# Nanobody substitutions against a Shewanella TfoX C-terminal domain

A largely helical site that mixes aliphatic and charged side chains poses a chemical problem: a binder must cover the nonpolar surface without burying polar groups unpaired. Here the site belonged to a TfoX C-terminal domain-containing protein from Shewanella. All structures and binding outcomes below were computed, not measured.

Target sequence: MNVDKLPGLGPKSTLWLNKIDIVTKDDLEKVGPVLTMIRLEREGFNPGLNMLYALVGAVEGIHWQEVARSRKAELVLALDSARELDKLS

Starting nanobody (VHH): QLQLVESGGGLVQAGGSMRLSCAASGSITFNIMGWHRQAPGKQRELVAAILEAFIYYDDSVKGRFTISRDNTKNTVYLQMNSLKVEDTAVYYCARLAGGSFNGADYWGQGTQVTVSS

Co-folded model of the target and the binder:
Amino acid sequence: MNVDKLPGLGPKSTLWLNKIDIVTKDDLEKVGPVLTMIRLEREGFNPGLNMLYALVGAVEGIHWQEVARSRKAELVLALDSARELDKLS
Amino acid sequence: QLQLVESGGGLVQAGGSMRLSCAASGSITFNIMGWHRQAPGKQRELVAAILEAFIYYDDSVKGRFTISRDNTKNTVYLQMNSLKVEDTAVYYCARLAGGSFNGADYWGQGTQVTVSS
């Protein structure tokens, strides 16, 4: 299933994902939502936390607003940690 | 609150192999998980870390150790091959939290790995 068909991902999100060779849900699942955010940042985009919630929601089949409501602290921590690891690579 | 429990440690001859497991009491799917070790008289050091498809290894273990995870079991593994006496340490599973590799917010109790010559 192409990412443009996934709930919570709009035209802007789709263009960004395609730029980093994430075209299908399988591509997104293979990379993972958090590392997808890191790749977008490396590409020069400025994705916000709503993008991360949408990516998680798309992978897990959960509405992005529920992800934001219940998973924010976990995901902010994961993203901050991933950014620090990325600086060392 | 997350609990982490390591298992699989013990005594092994140099050149041997050992697999450590870390069972988490809750989901670790989107967390960065790490294995650290502390040899006697030394500071605790990060050995390997995993987040989704990203994997990090300390140079001293590259090519010999493999970190992996099973999200359906909330478990992280460390496969240790070609073990050396200098790998002797207490191995800790941790959830890394922001800032630095030393920024863990949850630690396991540790499991002893002893490599004999």
């Amino acid at each position: 299933m192409n990412v443009d068909k996934l709930p919570g991902l709009g035209p802007k999100s789709t263009l960004w994902l395609n730029k980093i060779d994430i075209v299908t849900k399988d591509d997104l699942e293979k990379v993972g939502p958090v590392l997808t955010m890191i790749r977008l940042e490396r590409e020069g985009f400025n994705p916000g936390l709503n993008m991360l919630y949408a990516l998680v929601g798309a992978v897990e089949g959960i509405h992005w607003q529920e992800v934001a409501r219940s998973r924010k602290a976990e995901l902010v921590l994961a993203l901050d940690s991933a950014r620090e690891l990325d600086k060392l690579s | 609150q997350l609990q982490l429990v390591e298992s699989g440690g013990g005594l092994v001859q140099a050149g041997g192999s050992m697999r450590l497991s870390c069972a988490a009491s809750g989901s670790i799917t989107f967390n960065i998980m790490g294995w650290h070790r502390q040899a006697p008289g030394k500071q605790r050091e990060l050995v390997a870390a995993i987040l989704e498809a990203f994997i990090y290894y300390d140079d001293s273990v590259k090519g010999r150790f493999t970190i992996s995870r099973d999200n359906t079991k909330n478990t992280v593994y460390l496969q240790m091959n070609s073990l050396k006496v200098e790998d002797t340490a207490v191995y800790y599973c941790a959830r890394l939290a922001g800032g630095s590799f030393n920024g863990a917010d949850y630690w396991g109790q540790g499991t002893q790995v002893t490599v004999s010559s």

Numbering runs sequentially along each chain, not by an antibody scheme. Each candidate was built on the baseline, the best design up to that point.

## S100D

S100D was flagged for a predicted loss of affinity. Ser100 in CDR3 had only grazed target Glu84, and the candidate could not be placed reliably. Repulsion between the new carboxylate and that glutamate was a plausible cause.

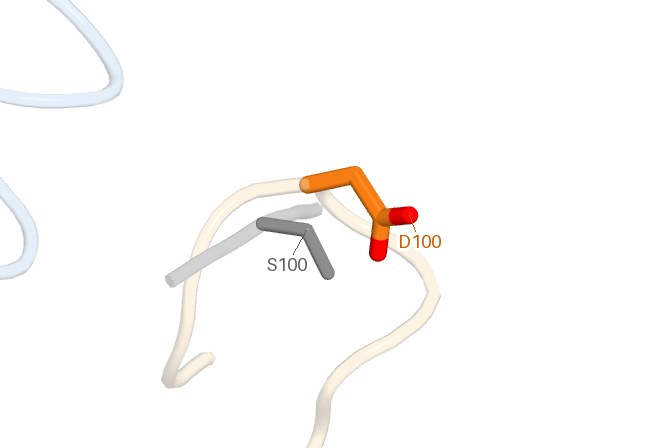
S100D, with the old side chain gray and the new one orange; target residues, blue in other close-ups, are too distant to appear. Each close-up shows one of several predicted models, with close polar atoms joined by dashes; only those that persist from model to model count as bonds in the text.

## E52D and I55T

Predictions placed E52D with I55T below the baseline. In CDR2, Glu52 had lain against target Gly32 through Leu35 and hydrogen-bonded to the backbone of Val34 and Leu35, while binder Ile55 had no lasting contact. No dependable complex emerged. Aspartate keeps the charge but may have been too short to reach that backbone, although its effect was not isolated.

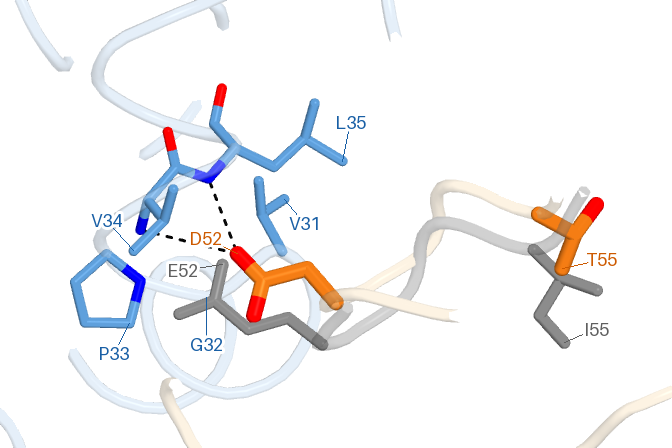
E52D and I55T, with target Val31 through Leu35.

## F30R and L51N

F30R with L51N produced much weaker predicted binding. Phe30 in CDR1 had nestled among target Pro33, Val56, Glu60, Arg71 and Leu75, and Leu51 in CDR2 had rested on target Ala82. The new binding mode was uncertain, but putting polar groups into both nonpolar contacts probably carried a desolvation cost.

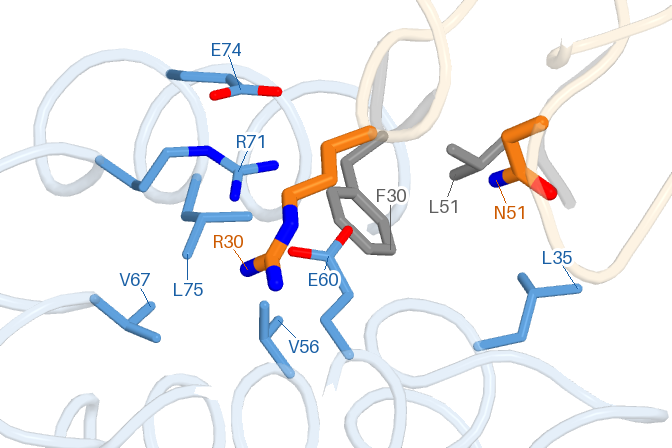
F30R and L51N laid onto the baseline pose, near target Leu35, Val56, Glu60, Arg71 and Leu75.

## F30R and R95Y

F30R with R95Y was flagged for a possible affinity loss. Arg95 in CDR3 had merely brushed target Leu77, so losing the well-packed binder Phe30 ring seemed the likelier cause. There was no trustworthy structure to confirm this.

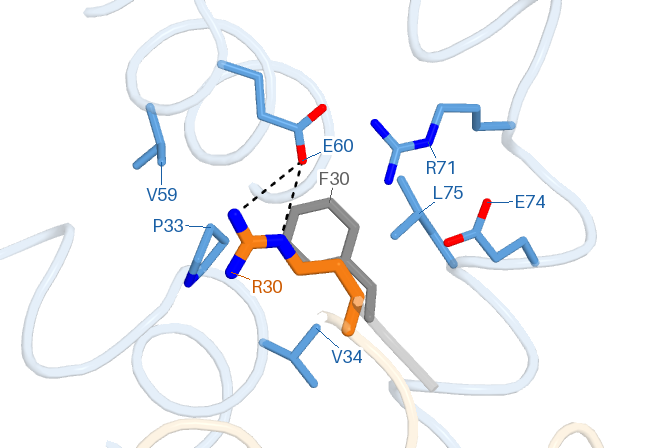
F30R among target Pro33, Val34, Glu60, Arg71 and Leu75.

## N31K, I32H and A97F

Modelling put N31K, I32H and A97F together below the baseline. In CDR1, Asn31 had skimmed target Glu74 and Ile32 had leaned on target Ser81 and Leu85. Ala97 in CDR3 had lightly met target Leu77 and Ser81. The candidate's placement was unresolved; histidine's polarity or phenylalanine's bulk could each have interfered.

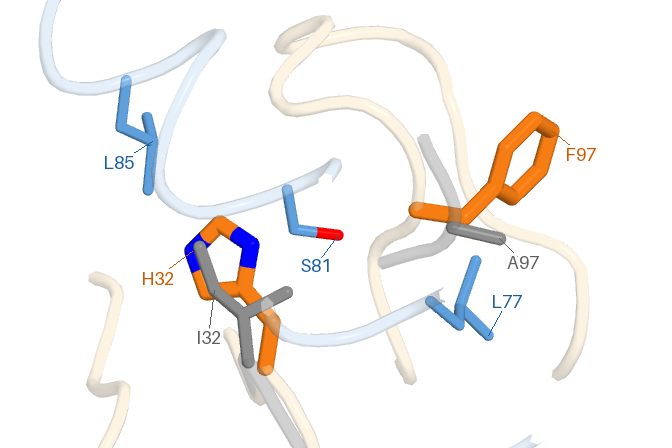
I32H and A97F beside target Leu77, Ser81 and Leu85.

## E52R, G99L and D105Y

What E52R, G99L and D105Y produced was far weaker computed binding, with no convincing bound arrangement. Binder Gly99 and Asp105 had been marginal neighbours of target Glu84 and Leu77, respectively. Suspicion fell mainly on Arg52, whose side chain cannot accept hydrogen bonds from the target backbone as glutamate can.

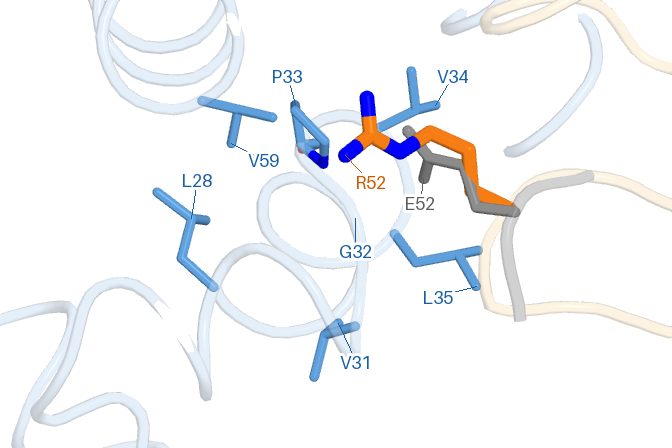
E52R laid onto the baseline pose, near target Val31 through Leu35.

## L51G, F54M and G98D

L51G, F54M and G98D drew a flag for a large predicted affinity loss. Binder Leu51 had covered target Ala82, binder Phe54 had contacted target Leu35 and Leu85, and the binder's Gly98 backbone had hydrogen-bonded to target Ser81. With all these positions changed and no reliable complex, no single substitution could be blamed.

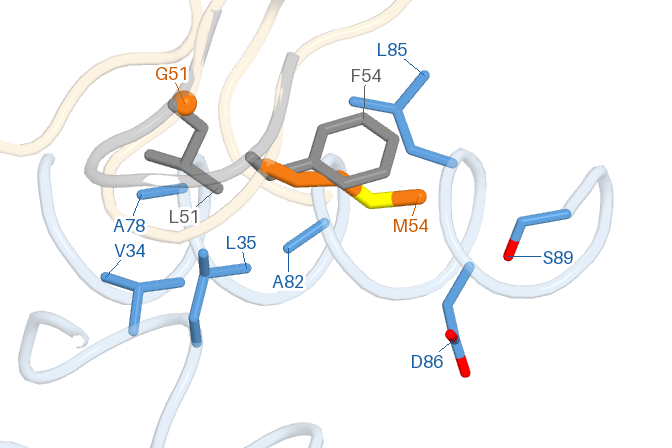
F54M and L51G laid onto the baseline pose, near target Leu35, Ala82 and Leu85.

## R95Y and G99K

Predictions placed R95Y with G99K about level with the baseline, and neither was kept. Binder Tyr95 brushed target Leu77 as arginine had. Binder Lys99 retained glycine's faint contact with target Glu84 and also approached Asp80, but formed no salt bridge. The tolerance of R95Y here supported F30R as the cause of their earlier joint loss.

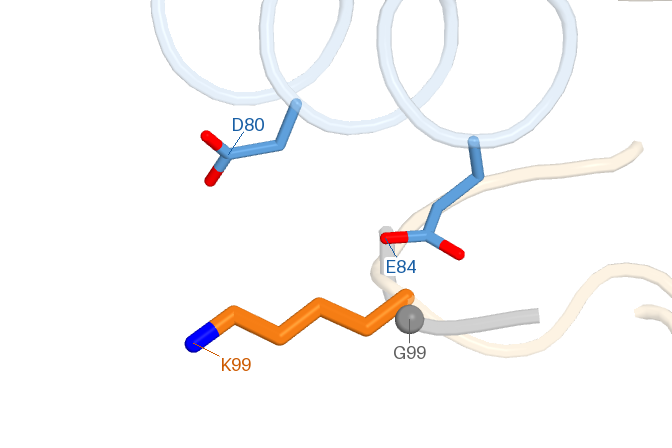
G99K near target Asp80 and Glu84.

## A97S

A97S left predicted binding essentially unaltered and was not carried forward. Like alanine, binder Ser97 made only glancing contact with target Leu77 and Ser81, so the added hydroxyl apparently found nothing useful to do.

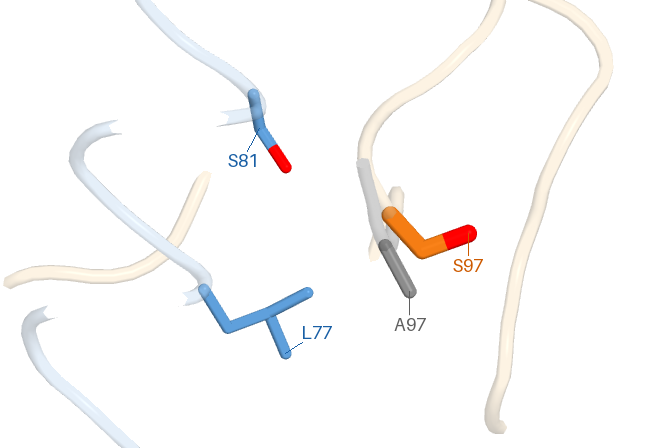
A97S near target Leu77 and Ser81.

## E52L and A53W

E52L with A53W was flagged for a steep drop in expected affinity, and its orientation on the target was unclear. Leucine cannot reproduce the hydrogen bonds of binder Glu52. Binder Ala53 had sat at the fringe of target Lys30, Val31 and Leu35, where tryptophan may also have been too large.

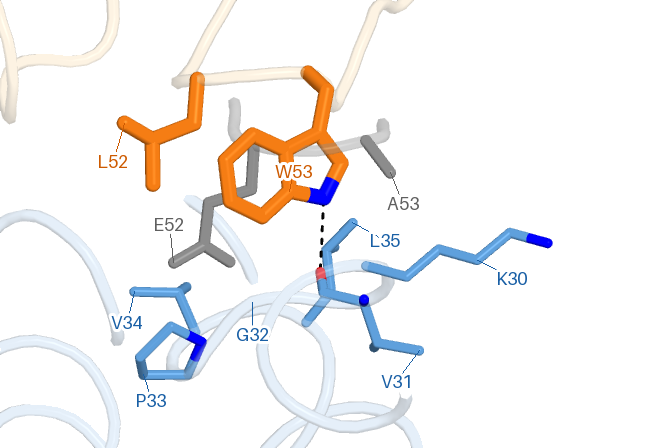
E52L and A53W beside target Lys30 through Leu35.

## E52Y

Modelling placed E52Y far below the baseline, with no credible bound structure. This isolated the importance of binder Glu52. Target Val34 and Leu35 lie near the start of a helix, where free backbone NH groups attract a carboxylate, and a bulky, neutral phenol was presumably a poor replacement.

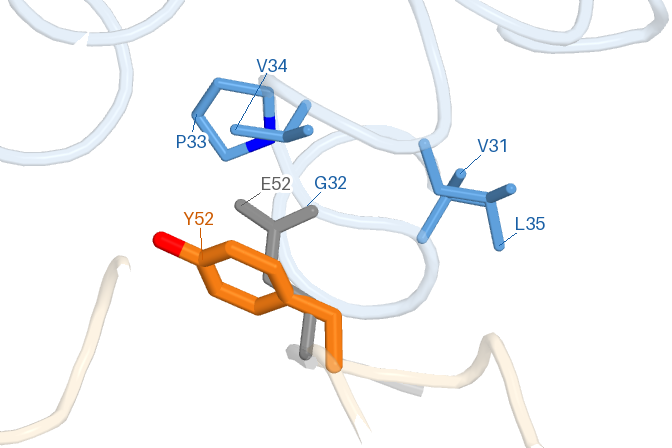
E52Y beside target Val31 through Leu35.

## F54L

F54L produced much tighter predicted binding and became the baseline. Leu54 in CDR2 kept phenylalanine's contacts with target Leu35 and Leu85 and added Ala82 and Asp86. The smaller, branched side chain seemed to fit better between these helical segments.

The surrounding interface shifted too. Binder Tyr56 gained packing against target Leu85 and Leu88, and binder Phe30 exchanged target Glu60 for Glu74. Binder Glu52 stopped packing against target Leu35 but kept its hydrogen bonds.

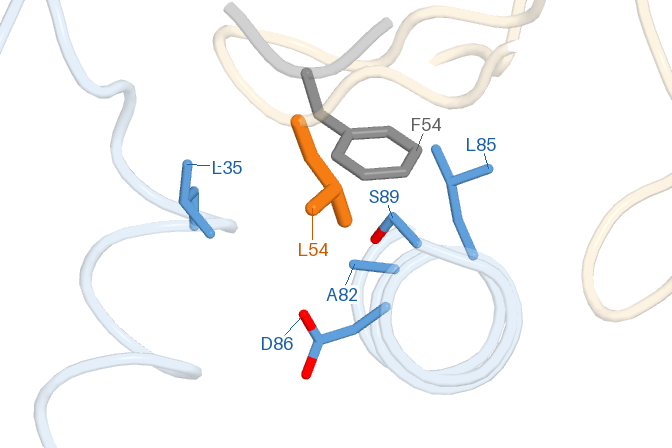
F54L among target Leu35, Ala82, Leu85 and Asp86.

## G98P and S100N

G98P with S100N was flagged for a predicted affinity gain, and both joined the baseline. Binder Gly98 had by now only skirted target Leu77 and Ser81, whereas proline settled against Leu77. Neither serine nor asparagine at binder position 100 held a steady contact. Proline's packing and stiffening of CDR3 offered the likelier explanation, though it was not tested alone.

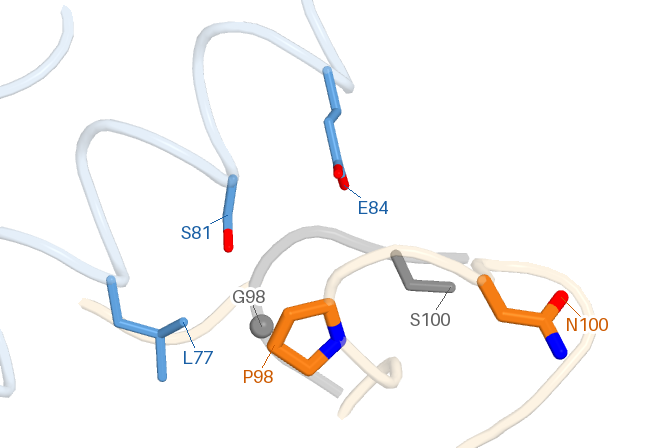
G98P and S100N, with target Leu77, Ser81 and Glu84.

## G103S

Predictions put G103S roughly level with the baseline, which stayed unchanged. This CDR3 position had no persistent target contact as either glycine or serine.

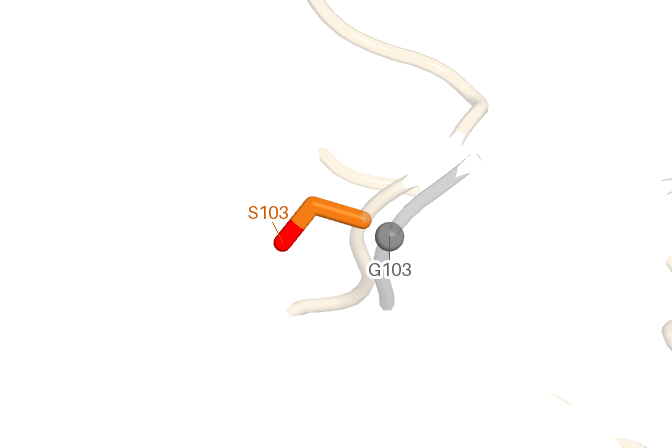
G103S, with no target residue close enough to draw.

## F30M and E52F

F30M with E52F produced weaker modelled binding. Binder Phe30 had contacted target Val34, Val56, Glu74 and Leu75; methionine kept only Glu74 and added Ala78. Binder Phe52 lay against target Val34 and Leu35 without glutamate's hydrogen bonds, and binder Leu54 lost target Asp86. Either substitution could have contributed.

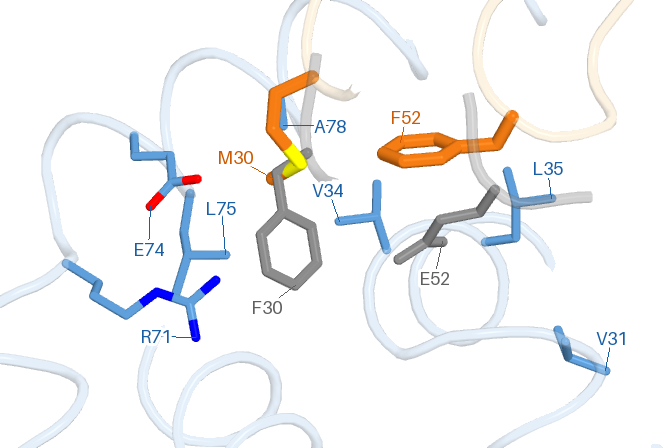
F30M and E52F, with target Val34, Leu35, Glu74, Leu75 and Ala78.

## E52T

E52T was flagged for a large loss of predicted affinity. Binder Thr52 still touched target Val34 but lost Gly32, Pro33 and the backbone hydrogen bonds, while binder Phe30 traded target Val56 for Ala78. A short, neutral hydroxyl apparently could not stand in for the carboxylate.

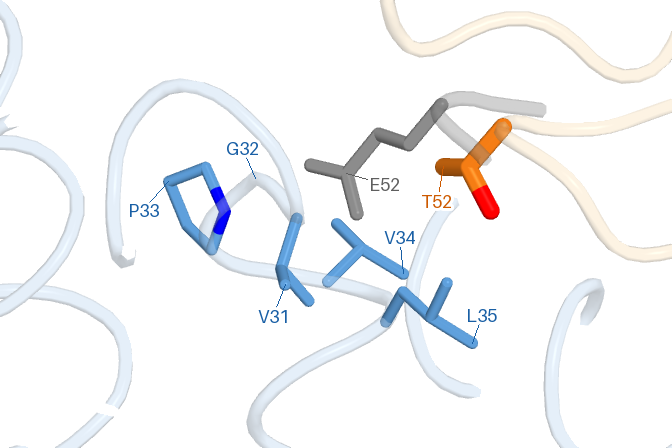
E52T beside target Val31 through Leu35.

## E52G and F101Y

Modelling placed E52G with F101Y far below the baseline and left the complex ill defined. Glycine removed the side chain that had bonded to the target backbone. Phe101 in CDR3 had lain across target Glu84, Leu85 and Leu88, and the effect of adding a hydroxyl there could not be separated out.

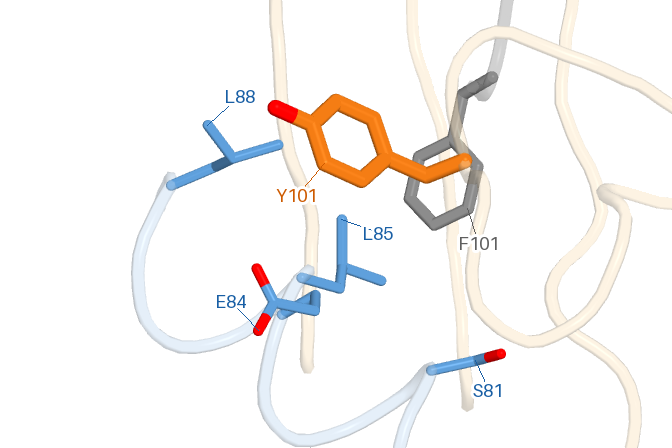
F101Y beside target Ser81, Glu84, Leu85 and Leu88.

## F30Y, I32V and G103S

F30Y, I32V and G103S produced tighter predicted binding, and all entered the baseline. Binder Tyr30 kept phenylalanine's contacts and added target Pro33. Binder Val32 only grazed target Ser81 and Leu85, where isoleucine had packed, and binder Phe101 replaced binder Leu51 against that serine. Since G103S alone had made little difference, the gain probably came from CDR1, through the extended ring, the smaller valine or both.

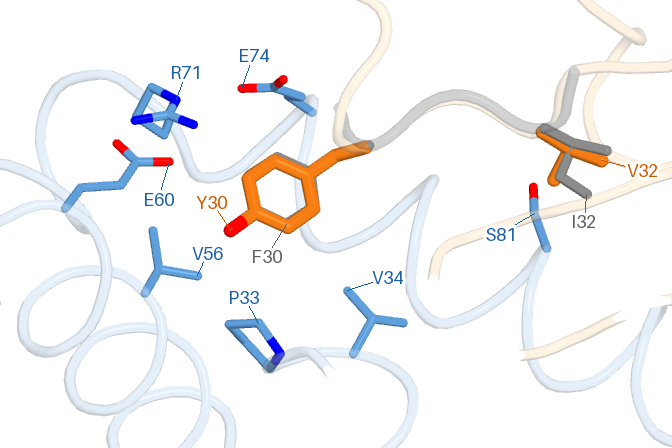
F30Y and I32V, with target Pro33, Val34, Val56, Glu74 and Ser81.

## E52Y and P98R

E52Y with P98R was flagged for a severe loss of expected affinity. Binder Tyr52 rested on target Val31 and Gly32 without the backbone hydrogen bonds. Binder Arg98 gave up proline's contact with target Leu77 for a salt bridge to Asp80.

Elsewhere, binder Tyr30 gained a hydrogen bond to target Glu60 but lost Glu74, binder Val32 closed onto target Ser81 and Leu85, and binder Leu54 lost target Ala82. The new interactions apparently could not repay what was removed.

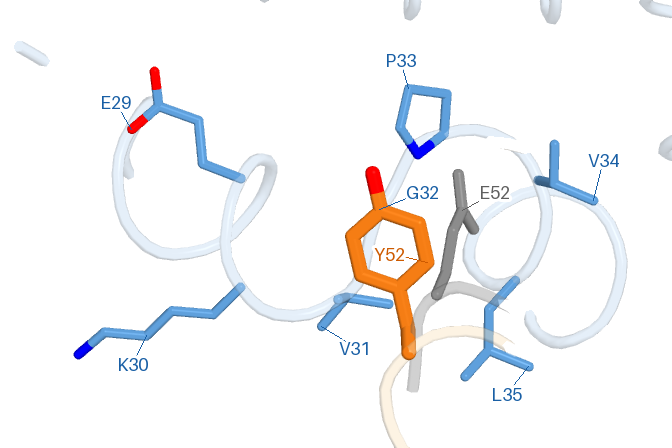
E52Y beside target Glu29 through Leu35.

## The resulting design

The best design carried F30Y, I32V, F54L, G98P, S100N and G103S, and was predicted to bind far better than the start, with a confidently modelled interface.

Final sequence: QLQLVESGGGLVQAGGSMRLSCAASGSITYNVMGWHRQAPGKQRELVAAILEALIYYDDSVKGRFTISRDNTKNTVYLQMNSLKVEDTAVYYCARLAPGNFNSADYWGQGTQVTVSS

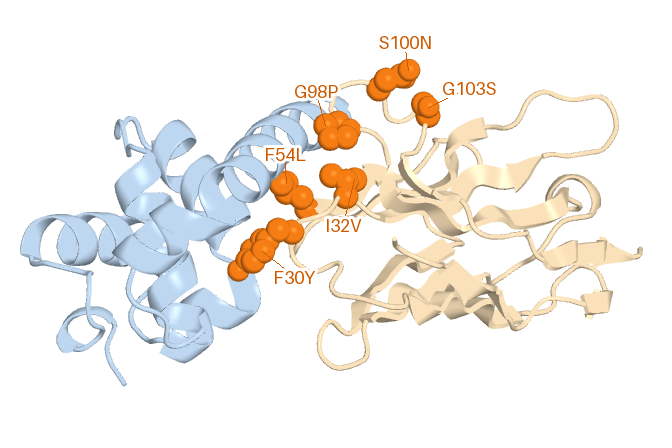
The whole final complex, with the target pale blue, the binder pale orange and side chains that differ from the start as orange spheres.

## What this target wants from a binder

The predictions favored glutamate at binder position 52, hydrogen-bonded to the backbone of target Val34 and Leu35. Every candidate that replaced it fared worse, including one with aspartate. At binder position 54 they strongly preferred leucine to phenylalanine, against target Leu35, Ala82, Leu85 and Asp86.

The favored designs also held an aromatic ring at binder position 30, finally a tyrosine against target Pro33, Val34, Val56, Glu74 and Leu75. Binder Leu51, Tyr56, Pro98 and Phe101 supplied largely nonpolar packing along the target helix from Leu77 to Leu88, and the binder's Gly99 backbone hydrogen-bonded to target Glu84.

On the evidence of combined substitutions, the predictions disfavored arginine or methionine at binder position 30, and asparagine or glycine at 51. No candidate that added a charged side chain at binder positions 98 to 100 improved on its baseline, even when a salt bridge formed.